# Editing a nanobody against a RimJ/RimL family N-acetyltransferase

The surface our nanobody covers combines helices, where hydrophobic side chains sit among charged ones, with loops carrying aspartate, arginine, glycine and proline. It belongs to a RimJ/RimL family protein N-acetyltransferase from Actinomycetes. Every structure here is computed, and every outcome is judged from the modelled interface rather than measured.

Here is the target: MDSAVLRRWRHDDLAEVHGVVTEALPHLRPWMPWAAGDYPLDVAAEFLDLCDRNWRSGDAYTYAITVDGAIAGCISLERRIGPGGLEIGYWLHPDHTGRGLATTSTAALIDEAFALPGIDRVEIWHDAANTASQGVPQRLGFTCVDRRSATRGPKNSGDDGIDVIWRLSRPPQQ

Here is the starting binder: EVQLVESGGGLVQAGGSLRLSCVASGITDSLFYQAWYRQPPGNERDWVATIIGKYPYYADSVKGRFTVSRDNAKNTLYLQMNSLEPEDTATYYCWDFYRKIWGQGTLVTVSS

Backbone model:
């Protein structure tokens, strides 16, 4: 398993994240149906600014996933599943998939989430057709708490249109 | 709770124009990554336009006729639709990527 280090995005990441996303764009395109063209440098800059603003507001906590100091992807805690909850989302550059980085990055992010005041659960959502995505929450001890018609976004070509929801609750304090 | 409410739809003759609005309420941070989709009668929801920060992207079918923009001070996403054709008849929805929410939609009918 590759050793991943999570860190906050920094302004001086601009050139590297622009390059990484541009290389990953064909892999990411199913999540970005608008992305028929290039990924402009100014969009990468606005993403980095958004990460700082969301950190200050608490709306999201967005991390770079790094391997040997190089950006390999992005993982975030998103405040969009109601009071006390954070949703985990991530993407990896295709050269870094299949090496356990999603699992190790998610494990680290669970610790960060439960260090925050008022957080009692984390969730991972995926489409039912994406059976590969269930491996991360399964390995980390999440419980499948719901399956429902997917209403939160446009349907991707491979989707069944069913959201599968995995939850991990805050452990009891000692 | 964040909600998106579209408005500005209606009946218009071919060649006409409409401006749609999508007002976001309950926002604790700025809007960033939003899109317009449309659902023609009896069909699936199709992508129309996206705005990320201040950068717009368009489906080929609407390039040069539609303009997406956002006023972050008003938390409002806009779609300016010019040179409307009967094929543009649809319910138009706004969508927020990070918040994973849709608006309720506004109907546009373009008569020949």
């Amino acid at each position: 398993m590759d050793s991943a280090v999570l860190r906050r995005w920094r302004h001086d990441d601009l050139a590297e994240v622009h390059g990484v996303v541009t290389e990953a764009l064909p892999h990411l395109r199913p999540w970005m149906p608008w992305a028929a063209g290039d990924y402009p440098l100014d969009v990468a800059a606005e993403f980095l600014d958004l990460c700082d603003r969301n950190w200050r507001s608490g709306d999201a906590y967005t991390y770079a996933i790094t391997v040997d100091g190089a950006i390999a992807g992005c993982i975030s805690l998103e405040r969009r599943i109601g009071p006390g909850g954070l949703e985990i989302g991530y993407w990896l550059h295709p050269d870094h998939t299949g090496r356990g980085l999603a699992t190790t990055s998610t494990a680290a992010l669970i610790d960060e989430a439960f260090a925050l005041p008022g957080i009692d659960r984390v969730e991972i959502w995926h489409d039912a057709a994406n059976t590969a995505s269930q491996g991360v929450p399964q390995r980390l001890g999440f419980t499948c708490v719901d399956r429902r018609s997917a209403t939160r976004g446009p349907k991707n070509s491979g989707d069944d249109g069913i959201d599968v929801i995995w939850r991990l609750s805050r452990p009891p304090q000692q | 709770e964040v909600q998106l409410v579209e408005s500005g739809g209606g009946l218009v003759q071919a060649g006409g124009s409409l401006r749609l609005s999508c007002v976001a309420s309950g926002i604790t941070d700025s809007l960033f990554y939003q899109a317009w989709y449309r659902q023609p009668p009896g069909n699936e929801r199709d992508w129309v336009a996206t705005i990320i920060g201040k950068y717009p992207y368009y489906a080929d079918s609407v390039k040069g006729r539609f303009t997406v923009s956002r006023d972050n001070a008003k938390n409002t996403l806009y779609l300016q639709m010019n040179s409307l054709e009967p094929e543009d008849t649809a319910t138009y929805y706004c969508w927020d990527f990070y918040r994973k929410i849709w608006g309720q939609g506004t109907l546009v009918t373009v008569s020949s």

Numbering runs sequentially along each chain, not by an antibody scheme. Each variant is made from the best design so far, the parent, and compared with it.

## K54R, Y57H and R99Y

We evaluate K54R, Y57H and R99Y together, and the prediction is strongly unfavorable. In CDR2, Arg54 trades a backbone hydrogen bond to target Glu46 for a salt bridge with target Asp42, while His57 meets target Asp38. In CDR3, Tyr99 hydrogen-bonds to target Asp59, and Tyr98 shifts there too, leaving target Leu50. New polar contacts need not add up to a better design.

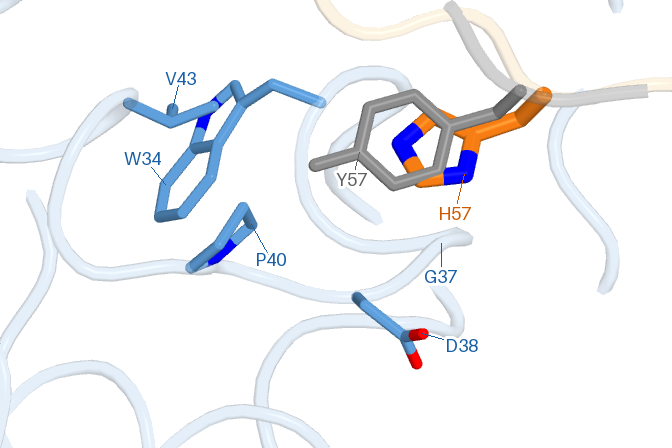
Y57H, with the old side chain gray, the new one orange, and target residues including Asp38 and Pro40 blue. Dashes in these pictures mark polar contacts in a single prediction; some don't hold up in repeat predictions, and the text doesn't count them.

## Y57S, Y98F and K100G

Should we make Y57S, Y98F and K100G, predicted recognition deteriorates sharply. Phe98 moves from the target's Leu50 to its Asp59, Ala60 and Glu78, and Ser57 finds no steady partner. Gly100 removes a positive charge near target Arg80, but also the lysine's packing against that residue and target Arg152.

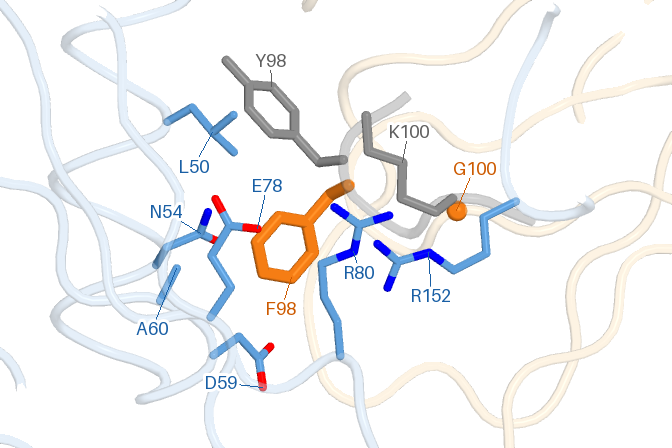
Y98F and K100G with target Leu50, Asp59, Arg80 and Arg152.

## F32I and Y33H

With F32I and Y33H, the modelled interaction suffers badly. In the parent, these CDR1 rings cover helical surface: Phe32 lies on target Glu46, Phe47 and Leu50, and Tyr33 on target Trp34. The variant cannot be placed reliably, so its contacts are unknown.

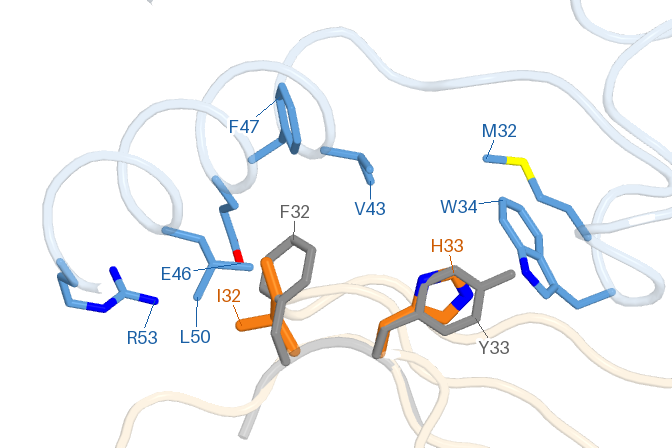
F32I and Y33H laid onto the parent's pose, near target Trp34, Phe47 and Leu50.

## G53S and K100R

The complex bearing G53S and K100R is predicted to be far looser. The parent's Gly53 only grazes target Glu46, while Lys100 rests against target Arg80 and Arg152. Both edits add bulk, but without a dependable pose we cannot blame either.

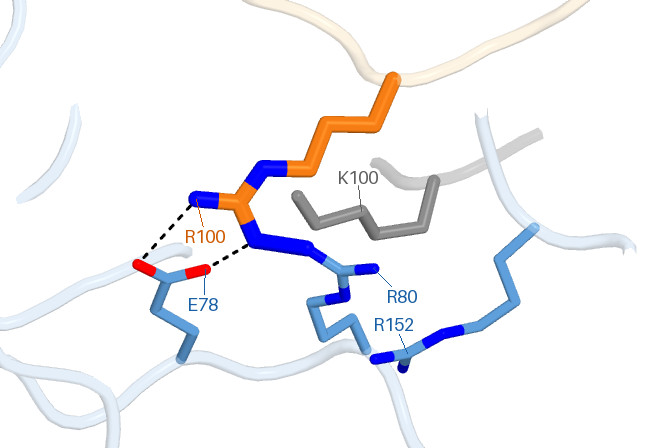
K100R with target Glu78, Arg80 and Arg152.

## F32N and K54Y

For F32N and K54Y, computed binding falls far below the parent's. A small amide replaces the ring covering target Phe47 and Leu50, and the binder loses a positive charge near target Glu46. Again, the new arrangement is too uncertain to interpret.

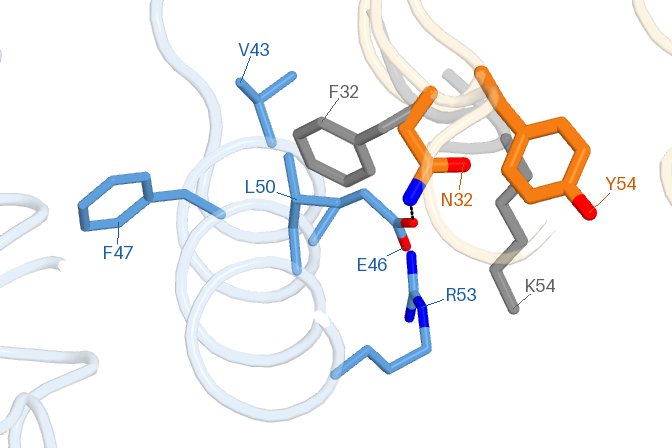
F32N and K54Y with target Glu46, Phe47 and Leu50.

## Y98H and K100T

We assess Y98H with K100T, and the computed verdict is unfavorable. His98 keeps the contact with target Leu50 and the backbone hydrogen bond to target Arg80. Thr100 still touches target Arg80 and Arg152, now without a like charge. The contacts do not explain this loss.

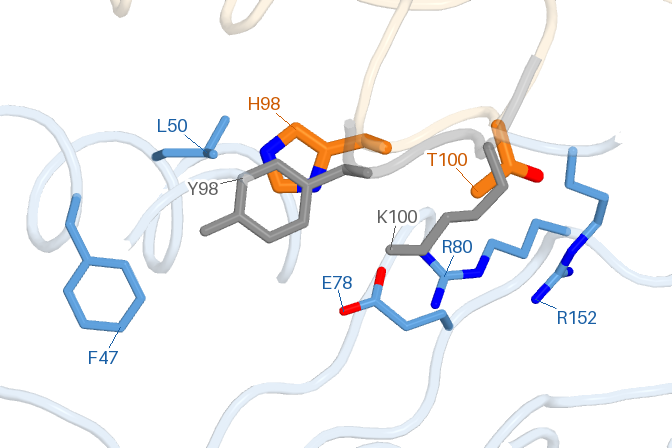
Y98H and K100T with target Leu50, Arg80 and Arg152.

## Y57R and Y98V

If we make Y57R and Y98V, recognition is expected to deteriorate. Arg57 reaches target Gly37, and Val98 preserves the tyrosine's contacts. Elsewhere, binder Lys54 loses its backbone bond to target Glu46, and binder Lys100 nears the positive charge of target Arg152. Either might contribute.

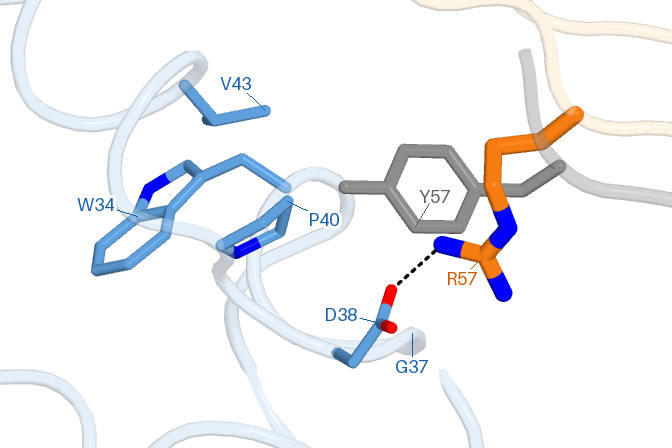
Y57R with target Gly37, Asp38 and Pro40.

## T28R, Y55H and Y98Q

With T28R, Y55H and Y98Q, the predicted interaction benefits. In CDR1, Arg28 forms a salt bridge with target Asp59, which threonine only brushes, and neighboring Asp29 pairs with target Arg53. His55 keeps the contact with target Val43, adds target Pro40 and hydrogen-bonds to target Asp42. Gln98 exchanges packing on target Leu50 for a hydrogen bond to target Asn54.

Well-matched polar partners plausibly help, though no edit is isolated. All three pass into the new parent.

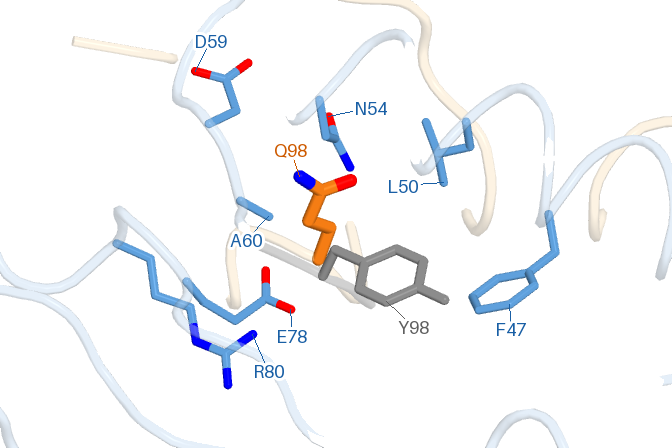
Y98Q with target Leu50, Asn54 and Arg80.

## Y33F

The Y33F complex is predicted to be about as tight as the parent's. The ring still rests on target Pro33 and Trp34 but loses its hydrogen bonds to their backbone, suggesting that the hydroxyl adds little here. The parent keeps tyrosine.

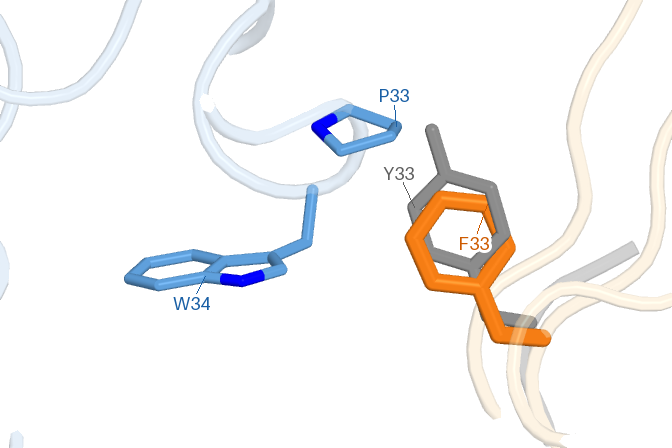
Y33F with target Pro33 and Trp34.

## W95F and R99I

For W95F and R99I, modelled binding deteriorates greatly. In CDR3, Phe95 stays on the target loop from Arg152 to Pro154, but leaves target Pro33 and lacks the ring nitrogen to hydrogen-bond with that loop's backbone. Ile99 gives up a salt bridge with target Asp59. Both losses may matter.

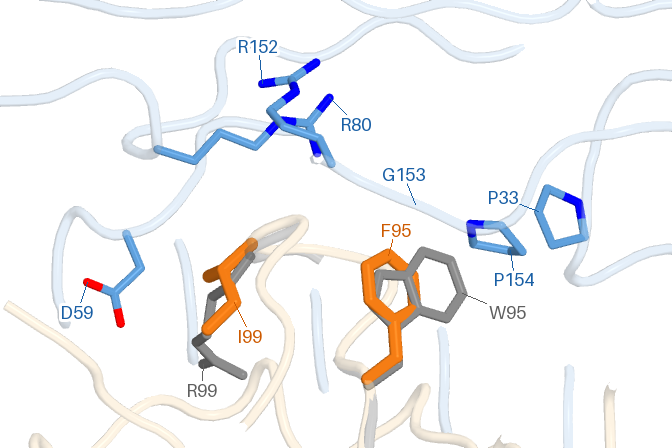
W95F and R99I with target Pro33, Asp59 and Arg152.

## H55L

We evaluate H55L alone, and the prediction is unfavorable. Leucine still touches target Asp42 but cannot hydrogen-bond to it, and loses contact with target Pro40 and Val43. This partly acidic patch seems to prefer a side chain that both packs and donates a hydrogen bond.

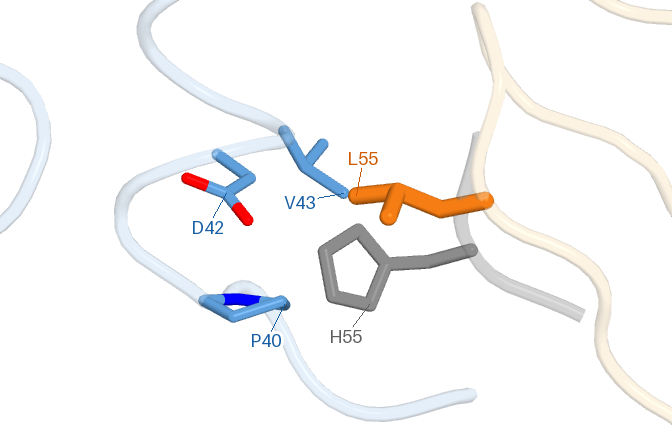
H55L with target Pro40, Asp42 and Val43.

## F32P

Should we make F32P, predicted recognition improves. Proline keeps the target's Glu46 and Leu50 but releases its Phe47. Binder Tyr33 now reaches target Leu50, and binder Ile52 settles against target Val43 and Glu46, although binder Arg28 and Asp29 lose their salt bridges. Perhaps the compact, rigid residue lets its neighbors sit closer to the helix. Pro32 is carried forward.

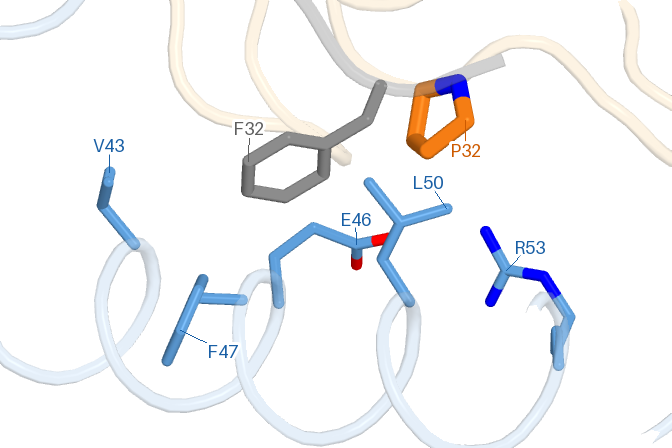
F32P with target Glu46, Phe47 and Leu50.

## I27L and S30R

With I27L and S30R, the computed interaction suffers heavily. Binder position 27 has no steady target contact before or after. Arg30 gains salt bridges with target Glu46 and Asp49, but lies against target Arg53, which serine scarcely reaches. Repulsion or an altered CDR1 shape could outweigh those gains.

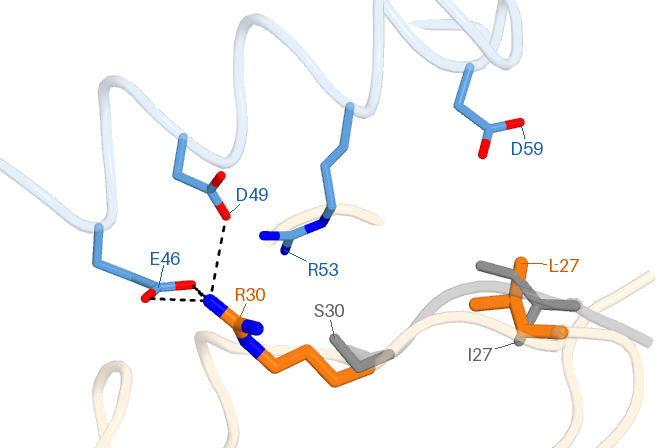
S30R and I27L with target Glu46, Asp49 and Arg53.

## S30Y and F97M

The complex bearing S30Y and F97M is predicted to be tighter. Tyr30 lays an uncharged ring against target Arg53, and binder Asp29 recovers its salt bridge to that arginine. Flexible Met97 takes over the phenylalanine's contacts with target Pro33 and Trp34. We cannot divide the credit, and both edits join the parent.

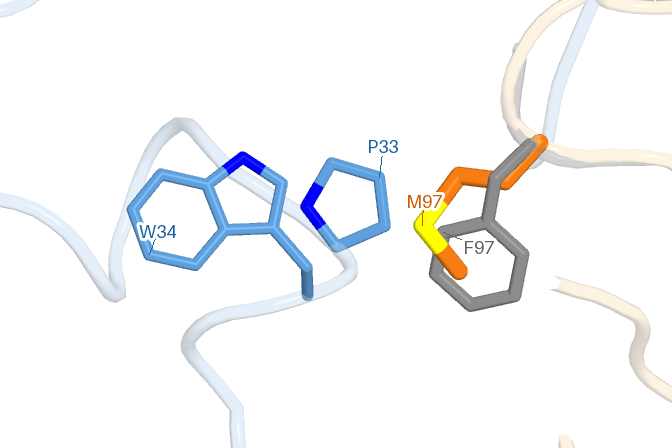
F97M with target Pro33 and Trp34.

## Y30V, P32Q and W95Q

For Y30V, P32Q and W95Q, expected binding drops steeply. The replaced residues cover three places on the target: Arg53, the Glu46 and Leu50 patch, and the loop around Gly153. No trustworthy pose emerges to show which matters most.

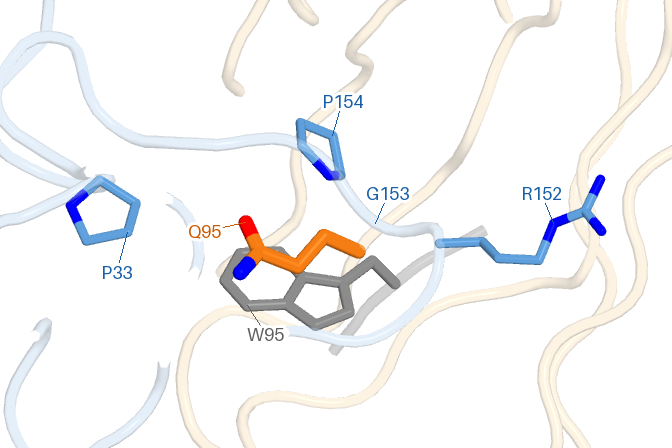
W95Q with target Pro33, Arg152, Gly153 and Pro154.

## W95I

We assess W95I by itself, and the computed call is unfavorable. Isoleucine merely skims target Arg152 and Gly153, losing the tryptophan's hydrogen bond and its packing on target Pro33 and Pro154. Binder Trp102 picks up a bond to the backbone of target Arg152, apparently too little to compensate.

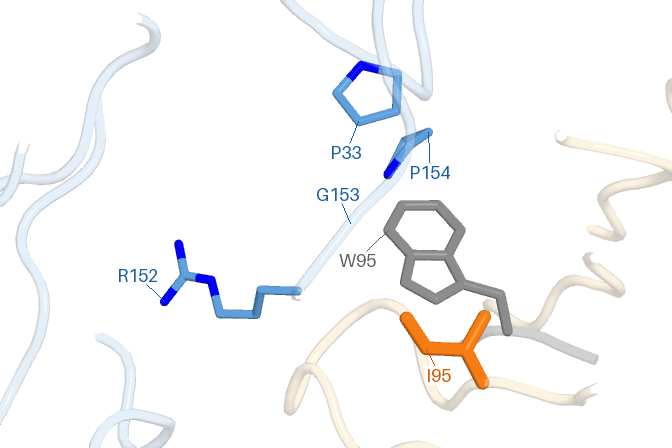
W95I with target Pro33, Arg152, Gly153 and Pro154.

## Y57F and M97Y

If we make Y57F and M97Y, predicted recognition continues essentially unaltered. Phe57 loses a hydrogen bond to the backbone of target Asp38 and shifts toward target Pro40 and Val43, while Tyr97 adds one to target Trp34. The changes may cancel, or each may matter little. The parent stays.

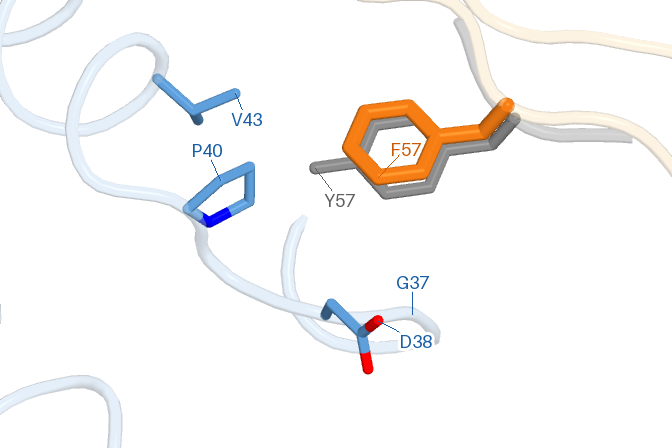
Y57F with target Gly37, Asp38, Pro40 and Val43.

## Y30G, P32F and H55S

With Y30G, P32F and H55S, the modelled interaction suffers severely. Gly30 abandons target Arg53, and the short Ser55 loses the hydrogen bond to target Asp42. Phe32 regains target Phe47, but binder Tyr33 leaves target Leu50 and binder Ile52 leaves target Glu46, undoing contacts that accompany proline.

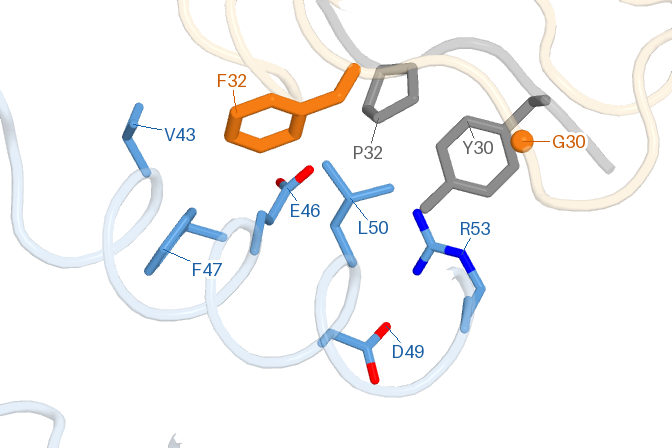
P32F and Y30G with target Glu46, Phe47, Leu50 and Arg53.

## What this target wants from a binder

The best design carries T28R, S30Y, F32P, Y55H, F97M and Y98Q. It is predicted to bind far better than the start, with a confidently modelled interface.

Here is its sequence: EVQLVESGGGLVQAGGSLRLSCVASGIRDYLPYQAWYRQPPGNERDWVATIIGKHPYYADSVKGRFTVSRDNAKNTLYLQMNSLEPEDTATYYCWDMQRKIWGQGTLVTVSS

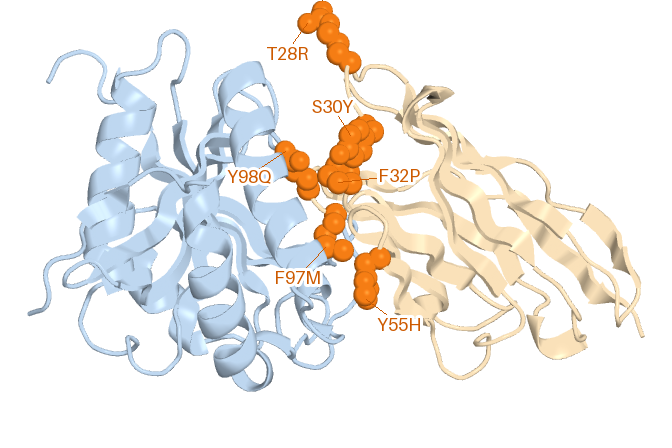
The final complex, with the target pale blue, the binder pale orange and the changed side chains as orange spheres.

Along the target's helices, the predictions favor compact proline at binder position 32, against target Glu46 and Leu50, and histidine at 55, hydrogen-bonding to target Asp42. Binder position 33 accepts tyrosine or phenylalanine on target Trp34. At the target loop from Arg152 to Pro154, they favor a broad, hydrogen-bonding tryptophan at binder position 95, supported by framework Tyr37 and Trp102.

Less certainly, because the evidence comes from combined edits, they favor Tyr30 beside target Arg53, Met97 over target Pro33 and Trp34, Gln98 toward target Asn54, and Arg99 paired with target Asp59. Binder Arg28 remains, though its salt bridge does not.

The predictions argue against branched aliphatic replacements at binder positions 55 and 95 and, tentatively, against arginine at 30. Every variant replacing binder Lys100 also fares worse, despite that lysine's positive neighbors, though always alongside other edits. Overall, they favor close packing with well-placed hydrogen bonds over simply adding salt bridges.